# Side-chain swaps in a minibinder against a DUF4369 protein

The target is a DUF4369 domain-containing protein from the Bacteroidota/Chlorobiota group.

Target sequence: MKKLLFVALLTFIGNSLFAQKTVSTNGTEYYSCSQKNGMTSIPGDYKLTVQYDEKELGFNASGGQRMTSFSTVKKTDKYVIGQNVEGNYAFFDITKKQFYYIDYFMKRYLTTGYGSQSAEIKQNTMKIMDILKKGESQKDAIQYLIKQTEYGF

Starting binder sequence: MATKEEEKIFEEIFDALLKWNNKEASAGEAIDLAFQYPEIFEEVLEIFTELKKEGGISRRRALREFRRRR

All structures and binding outcomes here are computed predictions, not measurements.

## E42N/E43D

Swapping in E42N/E43D tightens the binder's predicted hold on the target. The starting design has no reliable docked position. In the variant, N42 on helix 3 hydrogen-bonds to target S32, S34 and N37 and rests against L110, while D43 forms a salt bridge with target K36 and a hydrogen bond to N37. Shorter polar side chains appear to fit this patch, and the pair is carried forward.

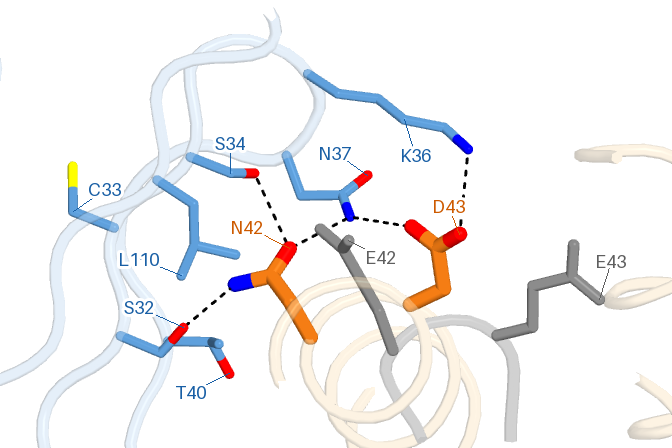
E42N/E43D beside target S32, S34, K36 and N37, with old side chains gray, new ones orange and target residues blue. In every panel, a dashed line is a polar contact in that particular model; the description keeps to bonds found in a majority of the models.

## F41I/L45K

F41I/L45K brings predicted binding down relative to the best design so far. On helix 3, F41 lies against target Y30, and L45 against target T40, S41 and I42. The variant cannot be placed reliably, perhaps because it loses an aromatic ring and puts a charge where leucine packs.

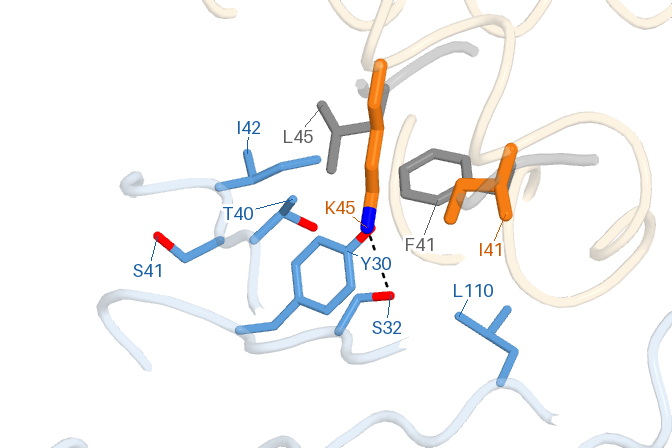
F41I/L45K near target Y30, T40, S41 and I42.

## A27F/F41Y

A27F/F41Y seems to hurt predicted binding. A27 on helix 2 sits against target Y46, where phenylalanine may be too bulky, and tyrosine adds a hydroxyl to the ring that meets target Y30. The variant's docking is uncertain, and either swap could be responsible.

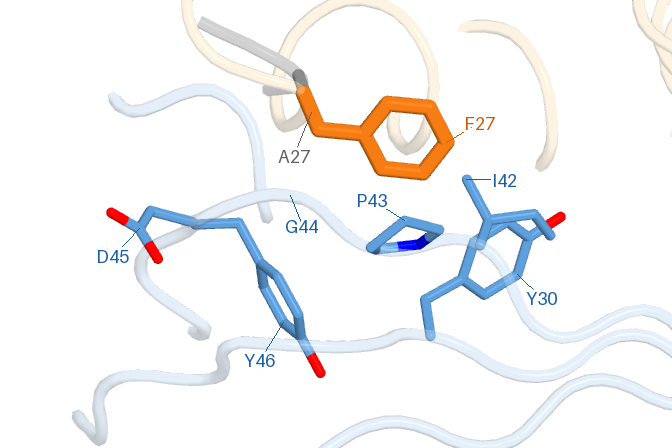
A27F near target I42, G44 and Y46.

## D43Q/L45S

For D43Q/L45S, predicted binding is lower. Glutamine cannot keep the salt bridge to target K36, and serine offers little of leucine's nonpolar surface to target T40, S41 and I42. No dependable binding position emerges.

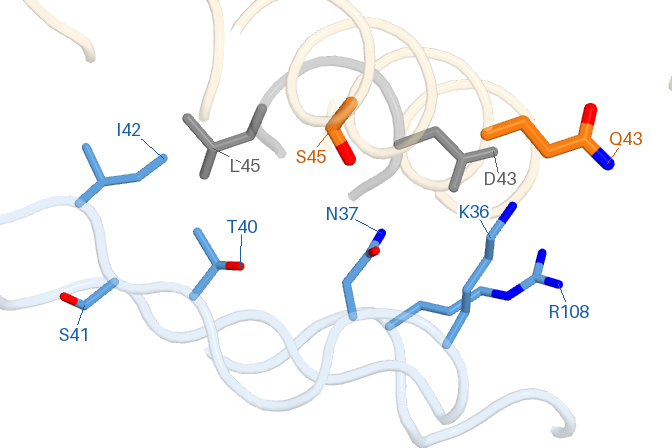
D43Q/L45S near target K36, N37, T40 and I42.

## I31L/F35N/D43L

Modelled engagement of the target wanes sharply with I31L/F35N/D43L. On helix 2, I31 and F35 fill a largely aromatic surface: both touch target Y30, F59 and Y114, and F35 also reaches T68, F99 and Y101. A small polar asparagine probably suits this surface poorly, and L43 removes the charge facing target K36. The variant has no trustworthy placement, and the effects cannot be separated.

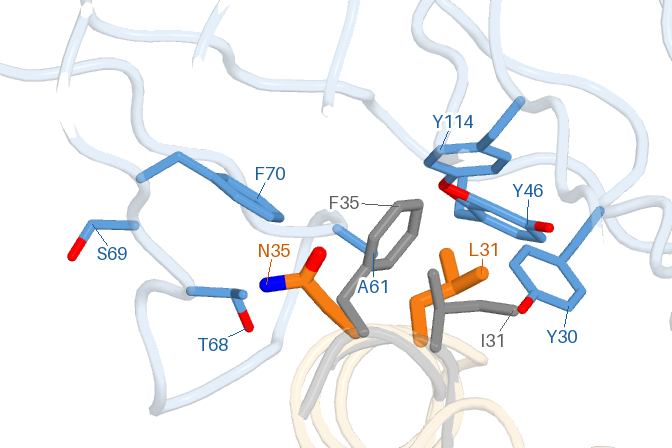
I31L/F35N near target Y30, Y46, F70 and Y114, with the variant overlaid on the earlier design's pose.

## R61E/E65R

On this prediction, R61E/E65R leaves binding about the same. Neither helix 4 position makes lasting contact with the target, before or after, which may explain why both charges can be reversed. A few contacts shift elsewhere, and the swaps are not kept.

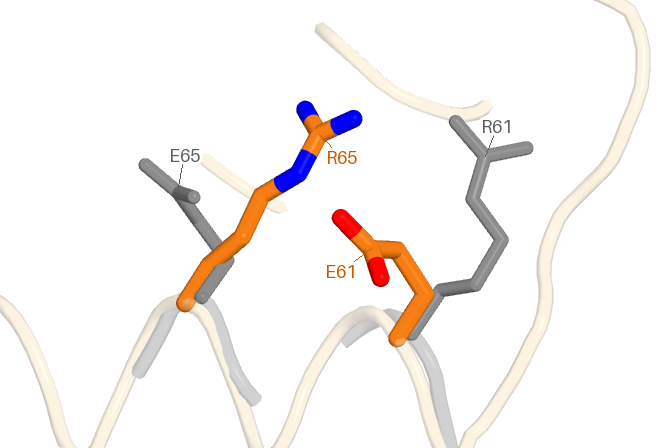
R61E/E65R, with no target residue near enough to be drawn.

## W20Y/N42E

The effect of W20Y/N42E is a looser predicted hold. W20 on helix 1 covers target I42 and P43, and tyrosine has a smaller ring system. Glutamate at 42 is longer than asparagine and cannot donate hydrogen bonds to target S32, S34 or N37. Docking is again uncertain, as in the starting design, which also carries E42.

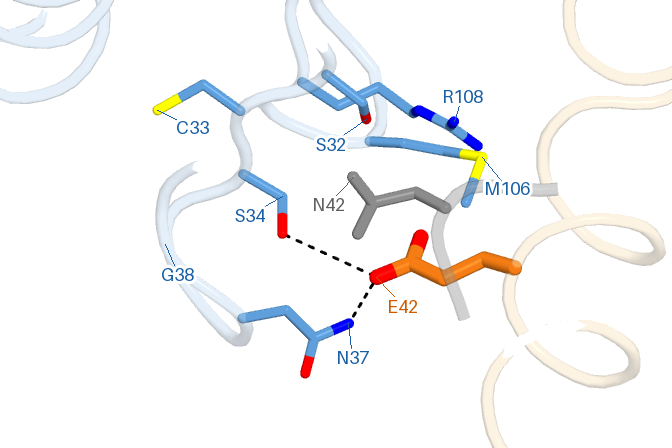
N42E near target S32, S34 and N37.

## A27L/D32S/L33E

With A27L/D32S/L33E, predicted binding is down against the best design so far. On helix 2, D32 touches target N60 and hydrogen-bonds to the A61 backbone, while L33 only grazes target R66. Serine may fall short of that backbone, and leucine at 27 may crowd target Y46, but the variant has no reliable position in which to check either idea.

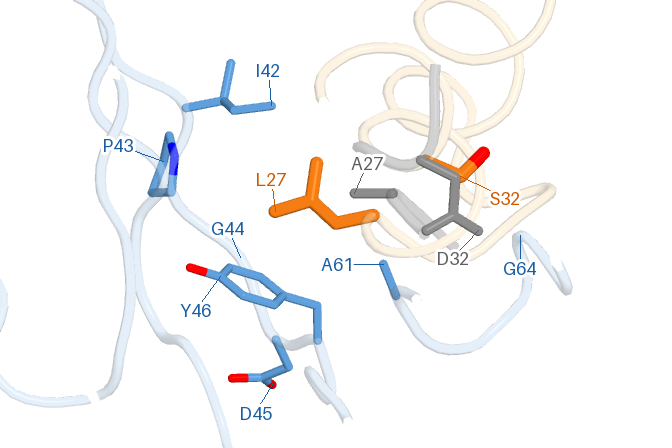
A27L/D32S near target G44, Y46 and A61.

## D32W/N42F/D43Y

D32W/N42F/D43Y appears to harm predicted binding, and its placement is unresolved. Large rings replace the compact polar groups that bond to the target's A61 backbone and to S32, S34, K36 and N37. These sites likely need matched polar partners more than added bulk.

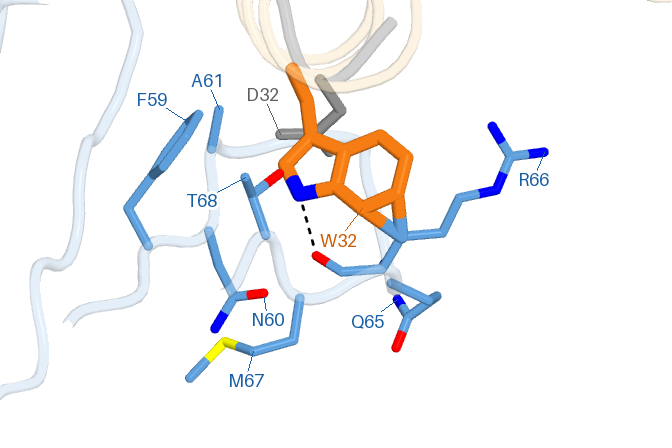
D32W near target N60, A61 and R66.

## L17E/Y37F/E39L

For L17E/Y37F/E39L, computed binding is much lower, with no dependable docking. Leucine cannot keep the salt bridge from E39 on helix 3 to target R108. L17E puts a charge where helix 1 brushes the nonpolar target I42, while loop residue Y37 has no lasting target contact to lose. The first two effects are plausible causes, though neither is isolated.

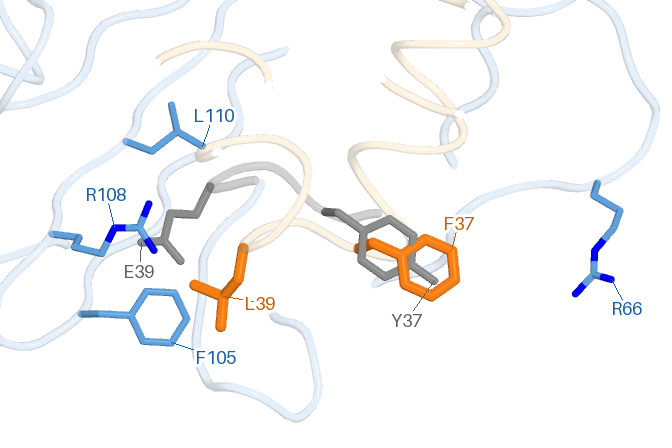
Y37F/E39L near target R66, F105 and R108.

## E5R/E39R

Predicted engagement intensifies greatly with E5R/E39R. Position 39 gives up its salt bridge to target R108 and instead forms salt bridges with target E86 and D103, while lying against F105. Arginine's long chain and positive tip suit an aromatic ring flanked by acids. Position 5 on helix 1 has no stable contact in either form, so R39 is the likelier contributor, although it is not tested alone. Both swaps are carried forward.

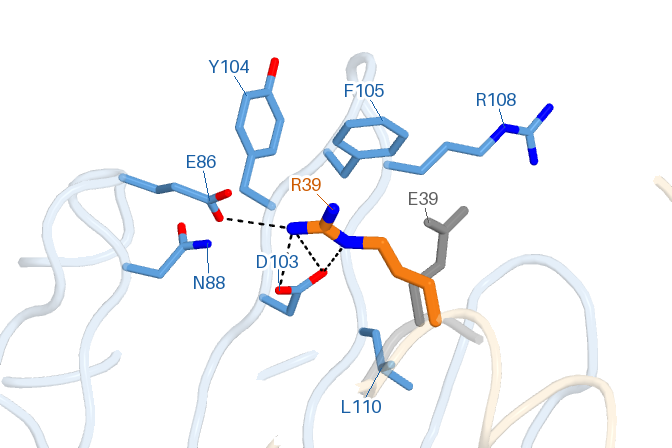
E39R near target E86, D103, F105 and R108.

## E12K/A27M

In the model, E12K/A27M makes binding much weaker. E12 on helix 1 forms a salt bridge with target R66, which lysine loses and may replace with repulsion. M27 keeps alanine's contact with target Y46 and adds I42 and G44, so broader contact here does not rescue the variant.

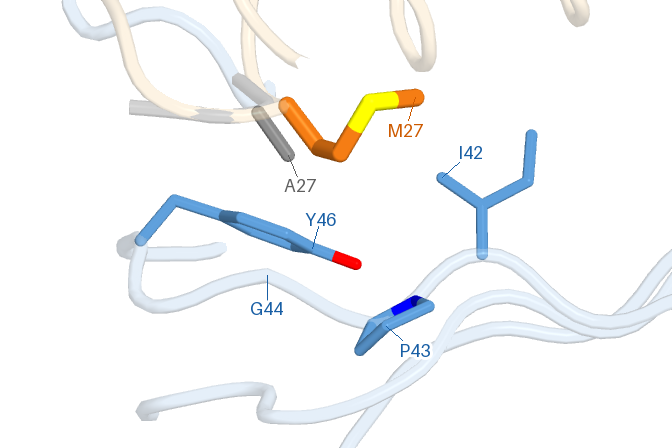
A27M near target I42, G44 and Y46.

## A34S/Q36Y/Y37H

A34S/Q36Y/Y37H gives a much tighter predicted hold. On helix 2, S34 keeps alanine's contact with target Y30 and adds a hydrogen bond to Y114. Y36 lies against target R66, which glutamine only skims, and aromatic rings generally pair well with arginine. H37, like Y37, makes no lasting contact. Nearby packing also shifts, with F35 trading target Y30 for F70. Credit belongs to the set, which is carried forward.

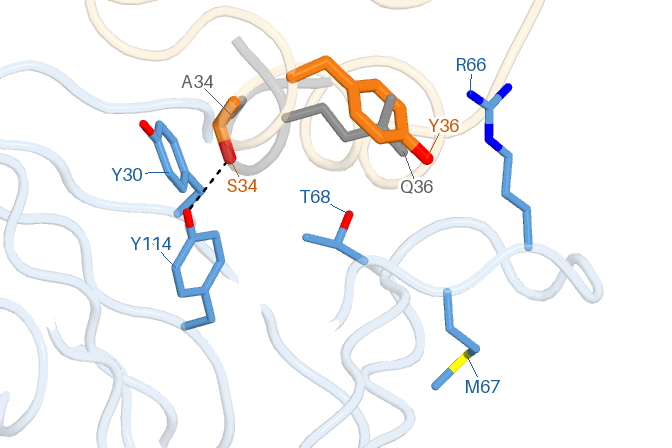
A34S/Q36Y near target Y30, R66 and Y114.

## D32E/S34E/R39Q

D32E/S34E/R39Q lowers predicted binding relative to the best design so far. E32 still hydrogen-bonds to target S62 but loses aspartate's bonds to the A61 and S62 backbone. E34 keeps the contacts with target Y30 and Y114. Q39 touches target F105 and bonds to the R108 backbone, but its salt bridge with D103 becomes a neutral hydrogen bond. The lost backbone bonds and charge pairing may account for the decline.

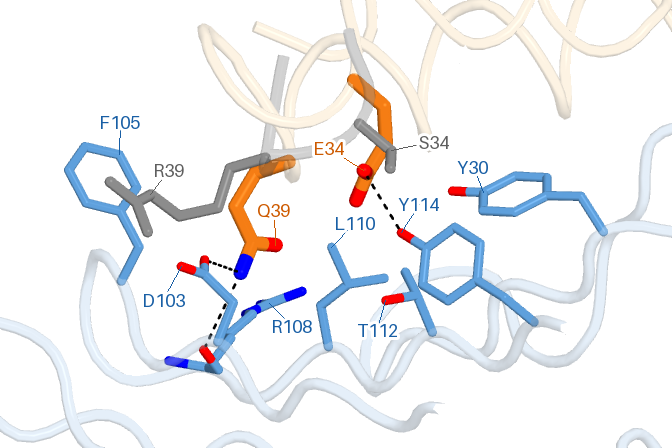
S34E/R39Q near target Y30, D103, F105 and Y114.

## G28P/E29D

G28P/E29D seems to hurt predicted binding badly. P28 presses on target D45, Y46 and S62, which glycine only brushes, and D29 loses a faint contact with S62. Farther away, binder N42 loses its hydrogen bonds to target S34 and N37, which binder E46 takes up. A rigid proline in helix 2 may shift how the binder sits.

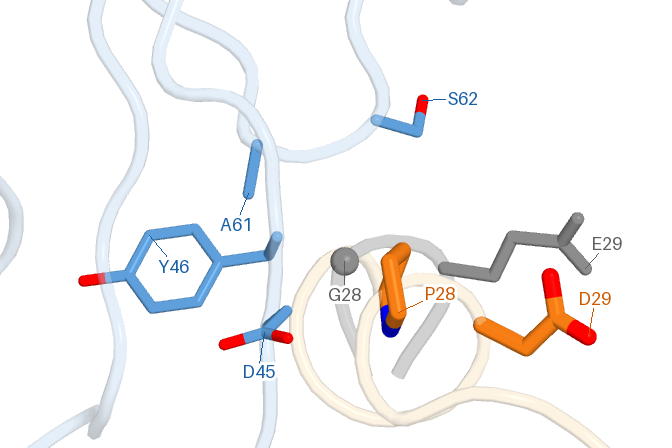
G28P/E29D near target D45, Y46 and S62.

## L45I/E46S

For L45I/E46S, predicted binding is roughly steady. I45 keeps leucine's contacts with target Y30, T40 and I42, though not S41, and S46 touches target N37 as glutamate does. Similar nonpolar bulk at 45 appears sufficient. The swaps are not kept.

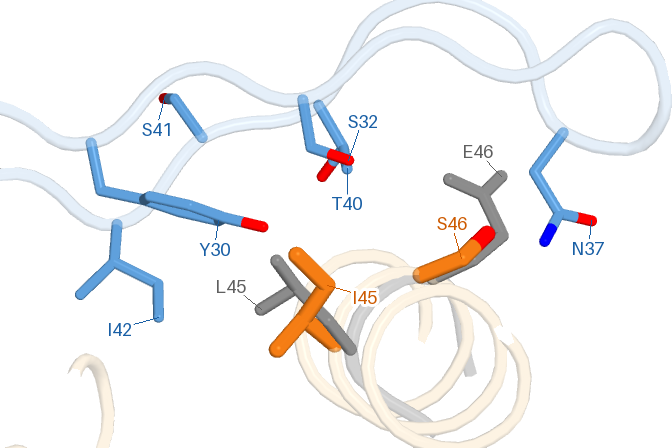
L45I/E46S near target Y30, N37, T40 and I42.

## The final design

The best design overall carries E5R/A34S/Q36Y/Y37H/E39R/E42N/E43D. It is predicted to bind far better than the starting design, with a confidently modelled interface.

Final binder sequence: MATKREEKIFEEIFDALLKWNNKEASAGEAIDLSFYHPRIFNDVLEIFTELKKEGGISRRRALREFRRRR

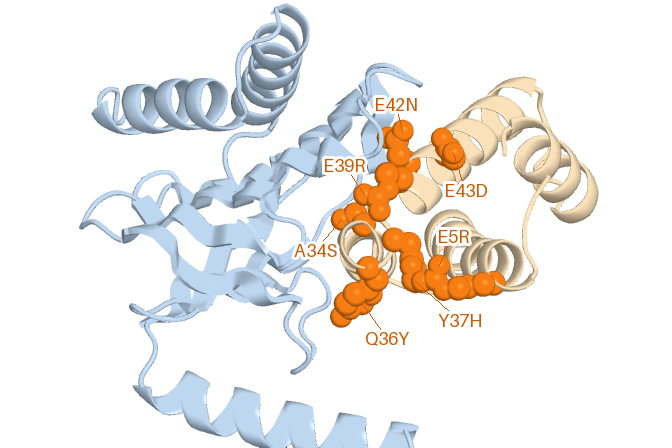
The final complex, with the target pale blue, the binder pale orange and side chains that differ from the start as orange spheres.

## What the target wants from a binder

The predictions favor a nonpolar core on helices 2 and 3. Binder I31 and F35 cover the target's aromatic surface around Y46, F59, F70, Y101 and Y114. F41 and leucine or isoleucine at 45 meet target Y30 and I42, supported by W20 from helix 1.

Around this core, they favor matched polar groups: D32 for the target's A61 and S62 backbone, S34 for Y114, R39 for D103, N42 for S32, S34 and N37, and D43 for K36. An aromatic ring at 36 suits target R66.

Variants predicted to bind less well carry bulk at 27, proline at 28, lysine at 12, polar residues at 35 or 45, large rings at 32 or 42, or uncharged residues at 39 or 43. These are best avoided, although each is tested only alongside other swaps.